The site on this nucleotidyltransferase domain-containing protein from Cytophagales posed a problem of mixed chemistry. Leucines and isoleucines lay among arginines and acidic loops, so a binder had to cover nonpolar patches while accommodating both kinds of charge.

Target sequence: MTSLQQITSEFKQSMLRLYGDQLAQVILYGSYARGDYNAESDVDLAVVLHIERVERWREVERIAPVVVDLSVKYNCLISPIVLEASRLNGSQNLFIRHVRQEGIAL

Starting antibody Fv: VH: EVQLVESGGGLVQPGGSLRLSCAASGFTFSDSATHWVRQAPGKGLEWVASIYPSESIISYADSVKGRFTISADTSKNTAYLQMNSLRAEDTAVYYCARRYVYSSSVFNPRLNRYWGQGTLVTVSS VL: DIQMTQSPSSLSASVGDRVTITCRASQSVYGYPVAWYQQKPGKAPKLLIYSDSTLQSGVPSRFSGSRSGTDFTLTISSLQPEDFATYYCQQSGELFIWTFGQGTKVELK

Modelled complex:
Amino acid sequence: MTSLQQITSEFKQSMLRLYGDQLAQVILYGSYARGDYNAESDVDLAVVLHIERVERWREVERIAPVVVDLSVKYNCLISPIVLEASRLNGSQNLFIRHVRQEGIAL
Amino acid sequence: EVQLVESGGGLVQPGGSLRLSCAASGFTFSDSATHWVRQAPGKGLEWVASIYPSESIISYADSVKGRFTISADTSKNTAYLQMNSLRAEDTAVYYCARRYVYSSSVFNPRLNRYWGQGTLVTVSS
Amino acid sequence: DIQMTQSPSSLSASVGDRVTITCRASQSVYGYPVAWYQQKPGKAPKLLIYSDSTLQSGVPSRFSGSRSGTDFTLTISSLQPEDFATYYCQQSGELFIWTFGQGTKVELK
């Protein structure tokens, strides 16, 4: 998993530069976290922020240059999502529960 | 439990140097930034510098850039502030602060910010 | 760089009063949350609120925070004797850069 380790490390570094202290965690989830990925699988990454109200479209736009650069560099699909840190602890949402259960904090 | 302890403060003449230490104990140091914040007597809080040690992200306030150097030794759970070319206006209590992060795959969504009790730096002729 | 302008610089209040402290950012800070600190003489700052409105563990529910555009507000709904202190807003930005407001001293009337 050298390429996955490089991708996730460079992504986390970029999020740390972009968000600083407001970055709660970067979480790998989905098939790469489970280990059942294939050549067409996305690298699924959750960017967890200490922000009360996340405007997801704005944060996705802010992250997009990083995703493009890494996707080109490593010839991979990177699929980021952005979440409020408070949702990870208490949400009954099925998707959030899956992120909590299978995710790997980076 | 988790503690941050600053040390290295003291009396120094203008143009002199001091090295401050911020020692962390209790839990893992490597996945959080350390911030230095100072407070001159009777004045407000002023951010000085920050470091994220594993990736070497380092930032300085304009008032100290070129004179102060922040560093960290993750094996000792300690951050440092090397202060050179000290001026009278650098006289302050210096605090360190950091977010606590558990070193595991478990989610850590809470912001747990710890502060030391401060170390006094006096720059005087 | 972001400037945080805090007002008032001081206020006098009685126990039981509702106290409001305002911090204004010099420009839009979307995605850059604000924290509030309490500091008593001779002590380190204590985090009260982060992410604009999230109470830190152990902080009484009489403290609340809110945001409207570039204006951030700390409210103490019913001032208690232990709340006489200085309060600071703090913005966290890119690259781990912090900016503090000037502080608001809350004094017994």
């Amino acid at each position: 998993m050298t390429s996955l380790q490089q991708i996730t490390s460079e992504f986390k570094q970029s999020m740390l530069r972009l968000y600083g202290d407001q970055l709660a965690q970067v979480i790998l989830y989905g098939s790469y976290a489970r280990g059942d990925y294939n050549a067409e699988s996305d690298v699924d990454l959750a960017v967890v922020l200490h922000i009360e109200r996340v405007e997801r479209w704005r944060e996705v736009e802010r992250i997009a240059p990083v995703v493009v650069d890494l996707s080109v560099k490593y010839n991979c699909l990177i699929s980021p999502i952005v979440l409020e840190a408070s949702r990870l602890n208490g949400s009954q949402n099925l998707f959030i529960r899956h992120v909590r259960q299978e995710g790997i904090a980076l | 439990e988790v503690q941050l302890v600053e040390s290295g403060g003291g009396l120094v003449q203008p143009g002199g140097s001091l090295r401050l230490s911020c020692a962390a104990s209790g839990f893992t140091f490597s996945d959080s930034a350390t911030h230095w914040v100072r407070q001159a007597p009777g004045k407000g809080l002023e951010w000085v510098a920050s470091i994220y040690p594993s990736e070497s992200i380092i930032s300085y306030a304009d008032s100290v850039k070129g004179r102060f150097t922040i560093s960290a030794d993750t094996s000792k759970n300690t951050a440092y502030l090397q202060m050179n070319s000290l001026r009278a206006e650098d006289t302050a209590v210096y605090y360190c602060a950091r977010r606590y992060v558990y070193s595991s795959s478990v989610f850590n969504p809470r912001l747990n910010r710890y502060w030391g009790q401060g170390t006094l730096v006096t720059v005087s002729s | 760089d972001i400037q945080m302008t805090q007002s008032p610089s001081s206020l006098s209040a009685s126990v039981g009063d509702r106290v409001t402290i305002t911090c204004r950012a010099s420009q839009s800070v979307y995605g850059y949350p604000v924290a509030w600190y309490q500091q008593k003489p001779g002590k380190a700052p204590k985090l009260l609120i982060y992410s604009d409105s999230t109470l830190q563990s152990g902080v009484p529910s009489r403290f609340s925070g809110s945001r409207s555009g570039t204006d951030f507000t700390l409210t103490i709904s019913s001032l208690q004797p232990e709340d006489f202190a200085t309060y600071y807003c703090q913005q966290s930005g890119e690259l781990f850069i912090w900016t503090f407001g000037q502080g608001t001293k809350v004094e017994l009337k």

Residues are numbered sequentially along each chain. All structures and outcomes here were computed, and none was measured in an assay.

At the start, heavy-chain Tyr52 and Ile57 and light-chain Phe96 surrounded target Leu16, while heavy-chain His35 and light-chain Trp98 hydrogen-bonded to target Asp21. Heavy-chain Phe107 covered target Ile27, Leu88, Val99 and Arg100. Each step was compared with the reference, the best design up to that point.

Step 1 changed light-chain Asp52 to Phe, Leu95 to Met and Phe96 to Met, which sharply lowered predicted affinity. No reliable complex emerged. Leu95 had rested against target Arg17, and Phe96 against target Leu16, Gly20 and Asp21. Flexible methionines may have fitted less snugly, though Asp52, which had no stable contact, could also have mattered.

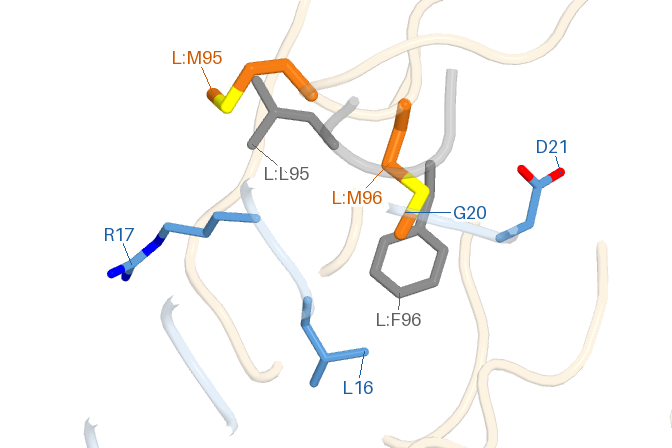
Light-chain Phe96 to Met and Leu95 to Met near target Leu16, Arg17 and Asp21, with old side chains gray, new ones orange and target residues blue. Each close-up shows one of several predicted models, with close polar atoms joined by dashes; the text goes by what most predictions agree on, which may be fewer bonds.

Step 2, heavy-chain Ser104 to Asn with light-chain Tyr30 to Pro and Gly93 to Pro, made the binder a far weaker partner in the model. Its placement became uncertain. Tyr30 had lain against target Arg58, with a backbone hydrogen bond to target Arg62. The prolines removed that aromatic ring and may have distorted their loops.

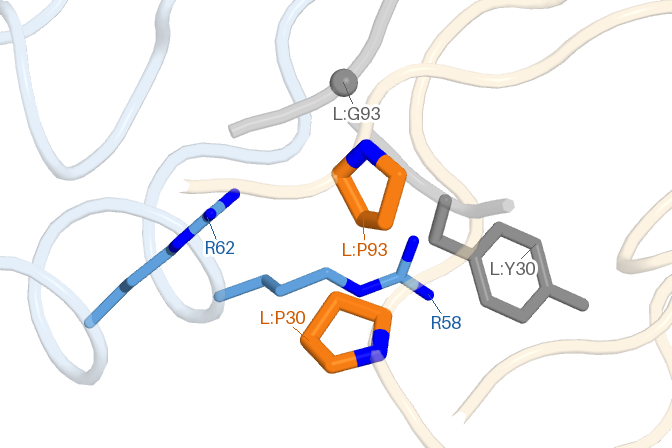
Light-chain Tyr30 to Pro and Gly93 to Pro, with target Arg58 and Arg62.

Step 3 combined heavy-chain Ile57 to Phe, Phe107 to Tyr and Arg110 to Lys with light-chain Ser53 to Asp, and the interface was predicted to bind worse. Tyr107 only grazed target Leu88 and Asn89, giving up the phenylalanine's broad nonpolar contact. Asp53 gained a salt bridge to target Arg53, apparently too little to compensate.

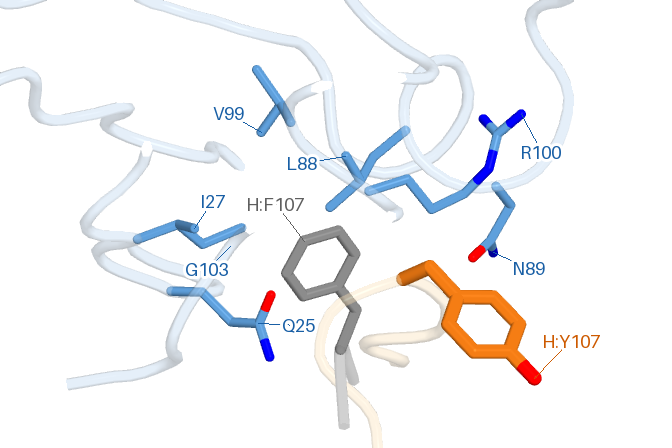
Heavy-chain Phe107 to Tyr near target Ile27, Leu88, Asn89 and Arg100.

In step 4, heavy-chain Glu55 to Thr and Phe107 to Tyr, with light-chain Tyr32 to Phe, cut predicted affinity severely. Glu55 had touched target Gln13 and Leu16, so both heavy-chain mutations altered existing contacts. Without a dependable structure, the cause remained unclear.

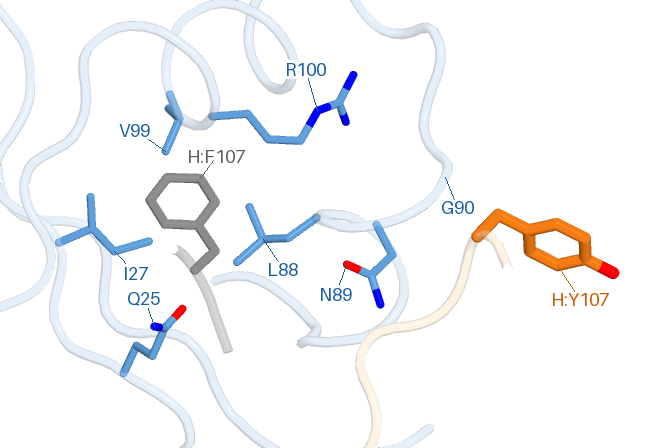
Heavy-chain Phe107 to Tyr, overlaid on the earlier pose, near target Ile27, Leu88 and Arg100.

Step 5, heavy-chain Ile57 to Phe with light-chain Gly31 to Glu and Ser51 to Leu, left the binder weaker by prediction. Phe57 kept the isoleucine's partners, and Glu31 formed a salt bridge with target Arg58. However, Leu51 traded a hydrogen bond to the target His50 backbone for nonpolar contact, and light-chain Tyr30 lost Arg58 and its bond to target Arg62. The new charge pair may have displaced useful contacts.

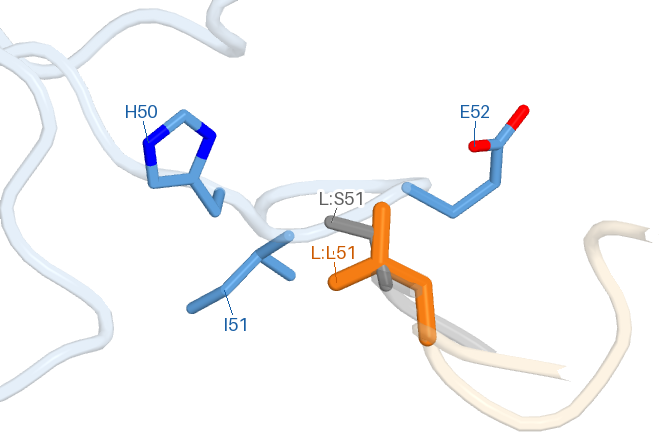
Light-chain Ser51 to Leu beside target His50, Ile51 and Glu52.

For step 6, with heavy-chain Glu55 to Thr, Phe107 to Tyr and Pro109 to Phe and light-chain Gly31 to Asp, predicted binding was about the same. Tyr107 retained target Leu88 and Arg100, and Phe109 moved from target Ala85 to Ala24 and Gln25. Light-chain Ser92 gained a hydrogen bond to target Asp21 as heavy-chain His35 lost its own, so gains and losses may have cancelled. Thr55 and Tyr107, shared with step 4, were tolerable in this company, but the reference stayed.

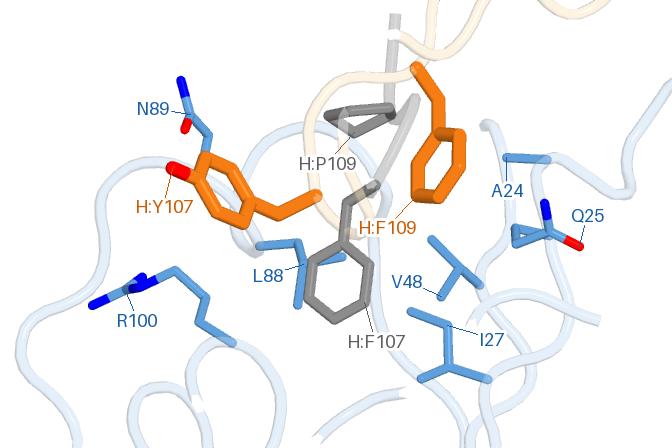
Heavy-chain Phe107 to Tyr and Pro109 to Phe near target Ala24, Gln25, Leu88 and Arg100.

Step 7 changed heavy-chain Ser105 to Lys and Phe107 to Trp, and light-chain Leu95 to Thr and Phe96 to Ser, greatly reducing predicted affinity. The model could not place the binder securely. As in step 1, the Phe96 ring was gone from target Leu16, a plausible but unisolated cause.

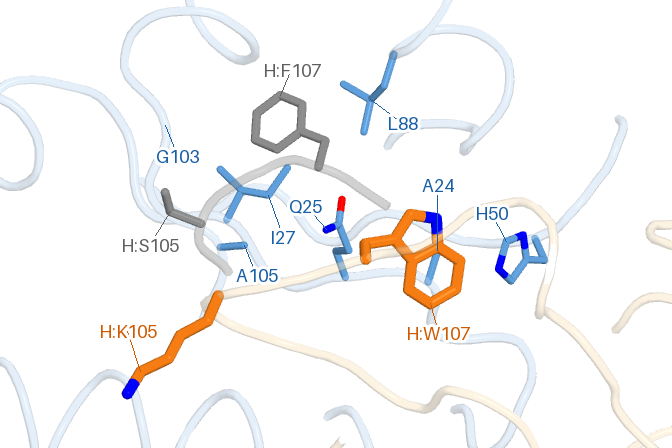
Heavy-chain Phe107 to Trp and Ser105 to Lys, overlaid on the earlier pose, near target Ile27, Leu88 and Ala105.

Step 8, heavy-chain Ile57 to Met with light-chain Gly93 to Phe and Leu95 to Ile, was expected to make the antibody bind far worse. No trustworthy arrangement resulted. Ile57 and Leu95 had both contacted target Arg17, and Gly93 had skirted target Tyr19 and Gly20, where a large ring may not have fitted.

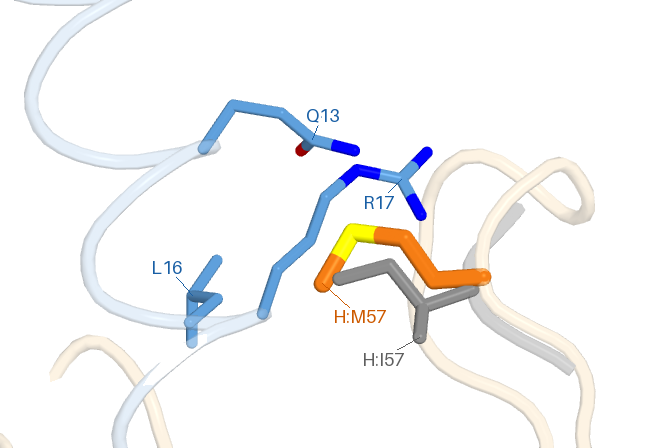
Heavy-chain Ile57 to Met, overlaid on the earlier pose, beside target Gln13, Leu16 and Arg17.

With heavy-chain Phe107 to Trp and Leu111 to Pro and light-chain Tyr32 to Phe and Leu95 to Asp, the step 9 interface was predicted to bind better. Asp95 kept the backbone hydrogen bond to target Arg17 and added a salt bridge, matching the arginine's charge as leucine could not. Trp107 lay on target Leu88 and Arg100, with a backbone hydrogen bond to target Asn89. Phe32 settled against target Arg62, while Pro111 lost steady contact with target His50. No mutation could be credited alone, and all four entered the new reference.

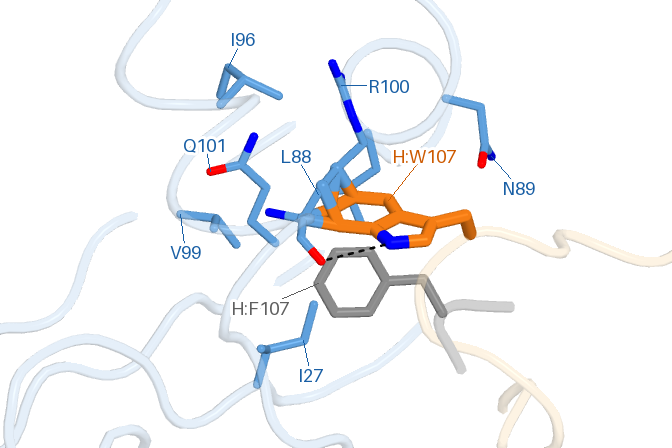
Heavy-chain Phe107 to Trp near target Leu88, Asn89 and Arg100.

In step 10, heavy-chain Tyr102 to Met and Ser105 to Arg, with light-chain Tyr30 to Phe, lowered predicted affinity. Met102 lost the tyrosine's contacts with target Ala24 and Gln25, and Arg105 found no stable partner. Tyr30 had lain against target Glu55 and Arg58, whereas Phe30 merely brushed Arg58, suggesting that the hydroxyl suited this charged patch.

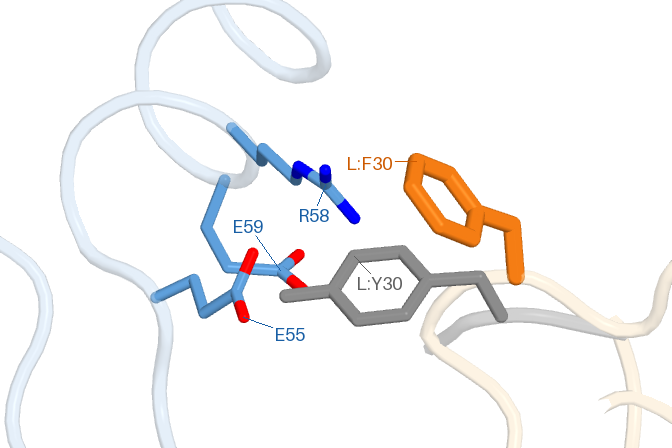
Light-chain Tyr30 to Phe near target Glu55, Arg58 and Glu59.

Step 11, heavy-chain Asp31 to Ser with light-chain Tyr30 to Asn and Phe32 to Tyr, made modelled binding far weaker. Asn30 kept target Arg58 but lost target Glu55, while Tyr32 added a hydrogen bond to target Arg62. Neither Asp31 nor Ser31 held a steady contact. These modest shifts did not explain so large a drop.

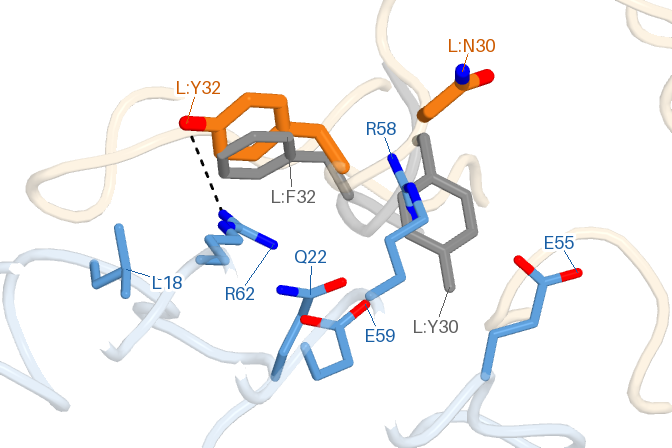
Light-chain Phe32 to Tyr and Tyr30 to Asn near target Glu55, Arg58 and Arg62.

For step 12, heavy-chain Asp31 to Arg and Ser103 to Asp with light-chain Gly93 to Glu, the predicted interface was far poorer. The binder had no well-defined position. None of the replaced residues had made substantial contact in the reference, but Gly93 had again been changed, hinting that its loop needed glycine's small size or flexibility.

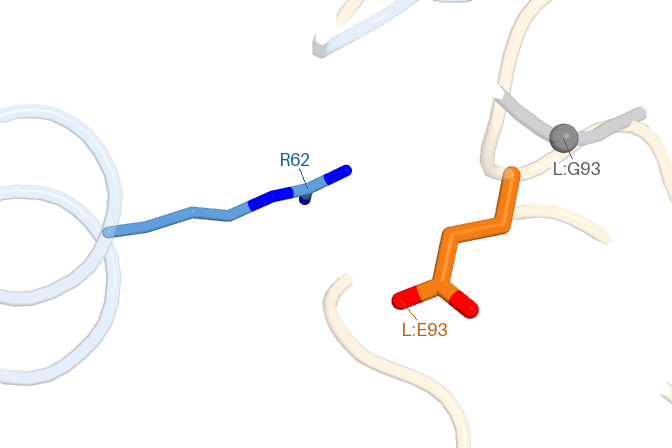
Light-chain Gly93 to Glu, overlaid on the earlier pose, with target Arg62.

Step 13 changed heavy-chain His35 to Ile and Tyr102 to Val, and light-chain Ser51 to Asn and Asp95 to Trp, and predicted affinity fell steeply. No credible complex was found. Isoleucine could not replace the His35 hydrogen bond to target Asp21, nor tryptophan the Asp95 salt bridge to target Arg17, and either loss may have contributed.

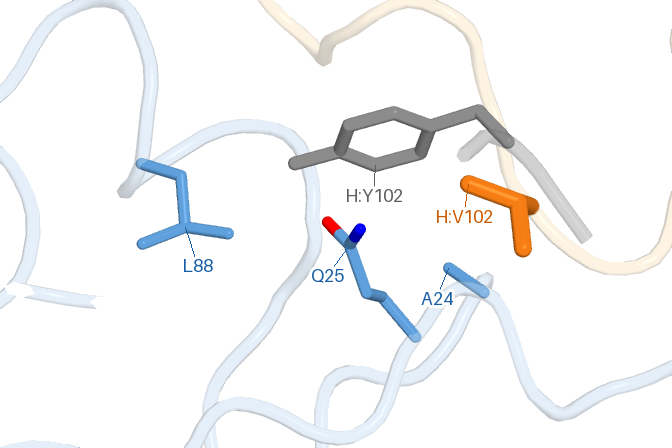
Heavy-chain Tyr102 to Val, overlaid on the earlier pose, near target Ala24, Gln25 and Leu88.

Step 14, light-chain Tyr30 to Arg, Phe32 to Thr, Ser53 to Gln and Asp95 to Ser, made the binder weaker in the model. Arg30 brought positive charge close to target Arg58, probably causing repulsion. Thr32 exchanged contact with target Arg62 for a backbone bond to target Gln22, and Ser95 kept the backbone bond to target Arg17 without the salt bridge.

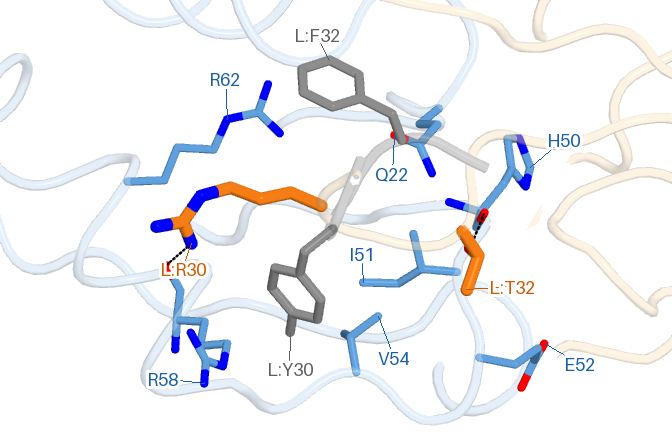
Light-chain Tyr30 to Arg and Phe32 to Thr near target Gln22, Arg58 and Arg62.

For step 15, heavy-chain Arg99 to Val with light-chain Thr54 to His and Asp95 to Tyr, the interface was expected to bind worse. Arg99 had hydrogen-bonded to target His50 and the backbone of target Asp21 and Leu23, which valine's side chain could not do. Tyr95 also gave up the salt bridge to target Arg17. A new bond from His54 to target Glu52 apparently did not make up for these losses.

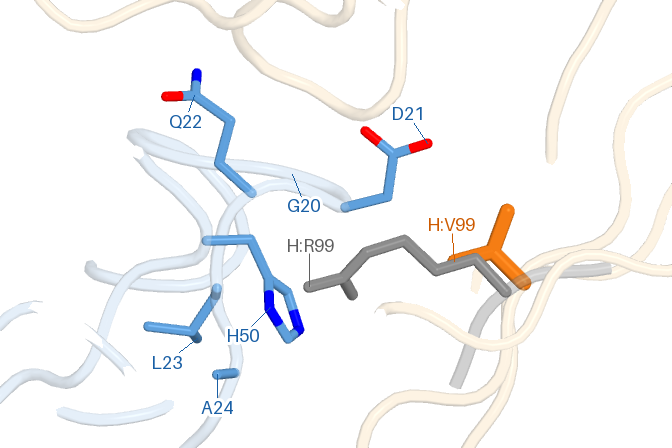
Heavy-chain Arg99 to Val near target Asp21, Leu23 and His50.

Step 16, heavy-chain Tyr102 to Phe with light-chain Gly31 to Pro and Thr54 to Glu, raised predicted affinity. Where threonine had just skimmed target Glu52, the longer Glu54 lay against it and formed a salt bridge with target Arg53. Light-chain Phe32 gained target Tyr19 and Gln22, and light-chain Ser51 shifted its hydrogen bond from the target His50 backbone to that of Glu52. Phe102 and Pro31 lost their predecessors' contacts, so any benefit from them was presumably indirect. All three were carried forward.

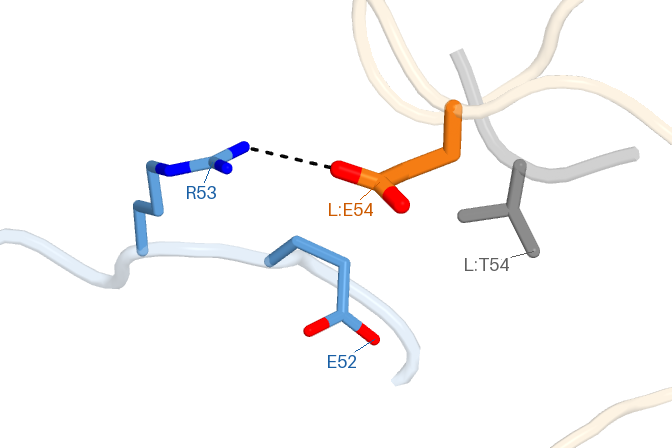
Light-chain Thr54 to Glu beside target Glu52 and Arg53.

This design, carrying the mutations of steps 9 and 16, was the best overall. Its interface was modelled with confidence, and it was predicted to bind far better than the start.

Final sequence: VH: EVQLVESGGGLVQPGGSLRLSCAASGFTFSDSATHWVRQAPGKGLEWVASIYPSESIISYADSVKGRFTISADTSKNTAYLQMNSLRAEDTAVYYCARRYVFSSSVWNPRPNRYWGQGTLVTVSS VL: DIQMTQSPSSLSASVGDRVTITCRASQSVYPFPVAWYQQKPGKAPKLLIYSDSELQSGVPSRFSGSRSGTDFTLTISSLQPEDFATYYCQQSGEDFIWTFGQGTKVELK

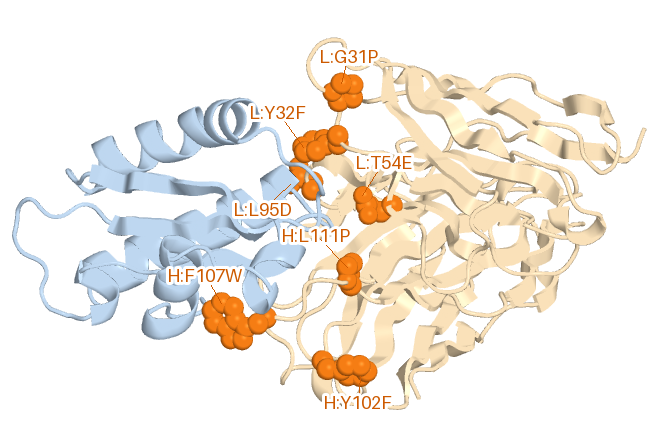
The final complex, with the target pale blue, the binder pale orange and side chains that differ from the start as orange spheres.

Although no mutation was tested alone, the predictions favored nonpolar cover for target Leu16 from heavy-chain Tyr52 and Ile57 and light-chain Phe96, and hydrogen-bond donors around target Asp21 from heavy-chain His35 and Arg99 and light-chain Trp98. They favored a large aromatic at heavy-chain 107 over target Ile27 and Leu88, and tyrosine and phenylalanine at light-chain 30 and 32 along target Arg58 and Arg62. Acids at light-chain 95 and 54 suited target Arg17 and Arg53, though salt bridges from light-chain 31 and 53 came in weaker designs. The predictions argued against placing positive charge beside target Arg58, removing the donors or acids above, and replacing light-chain Tyr30, Gly93 or Phe96.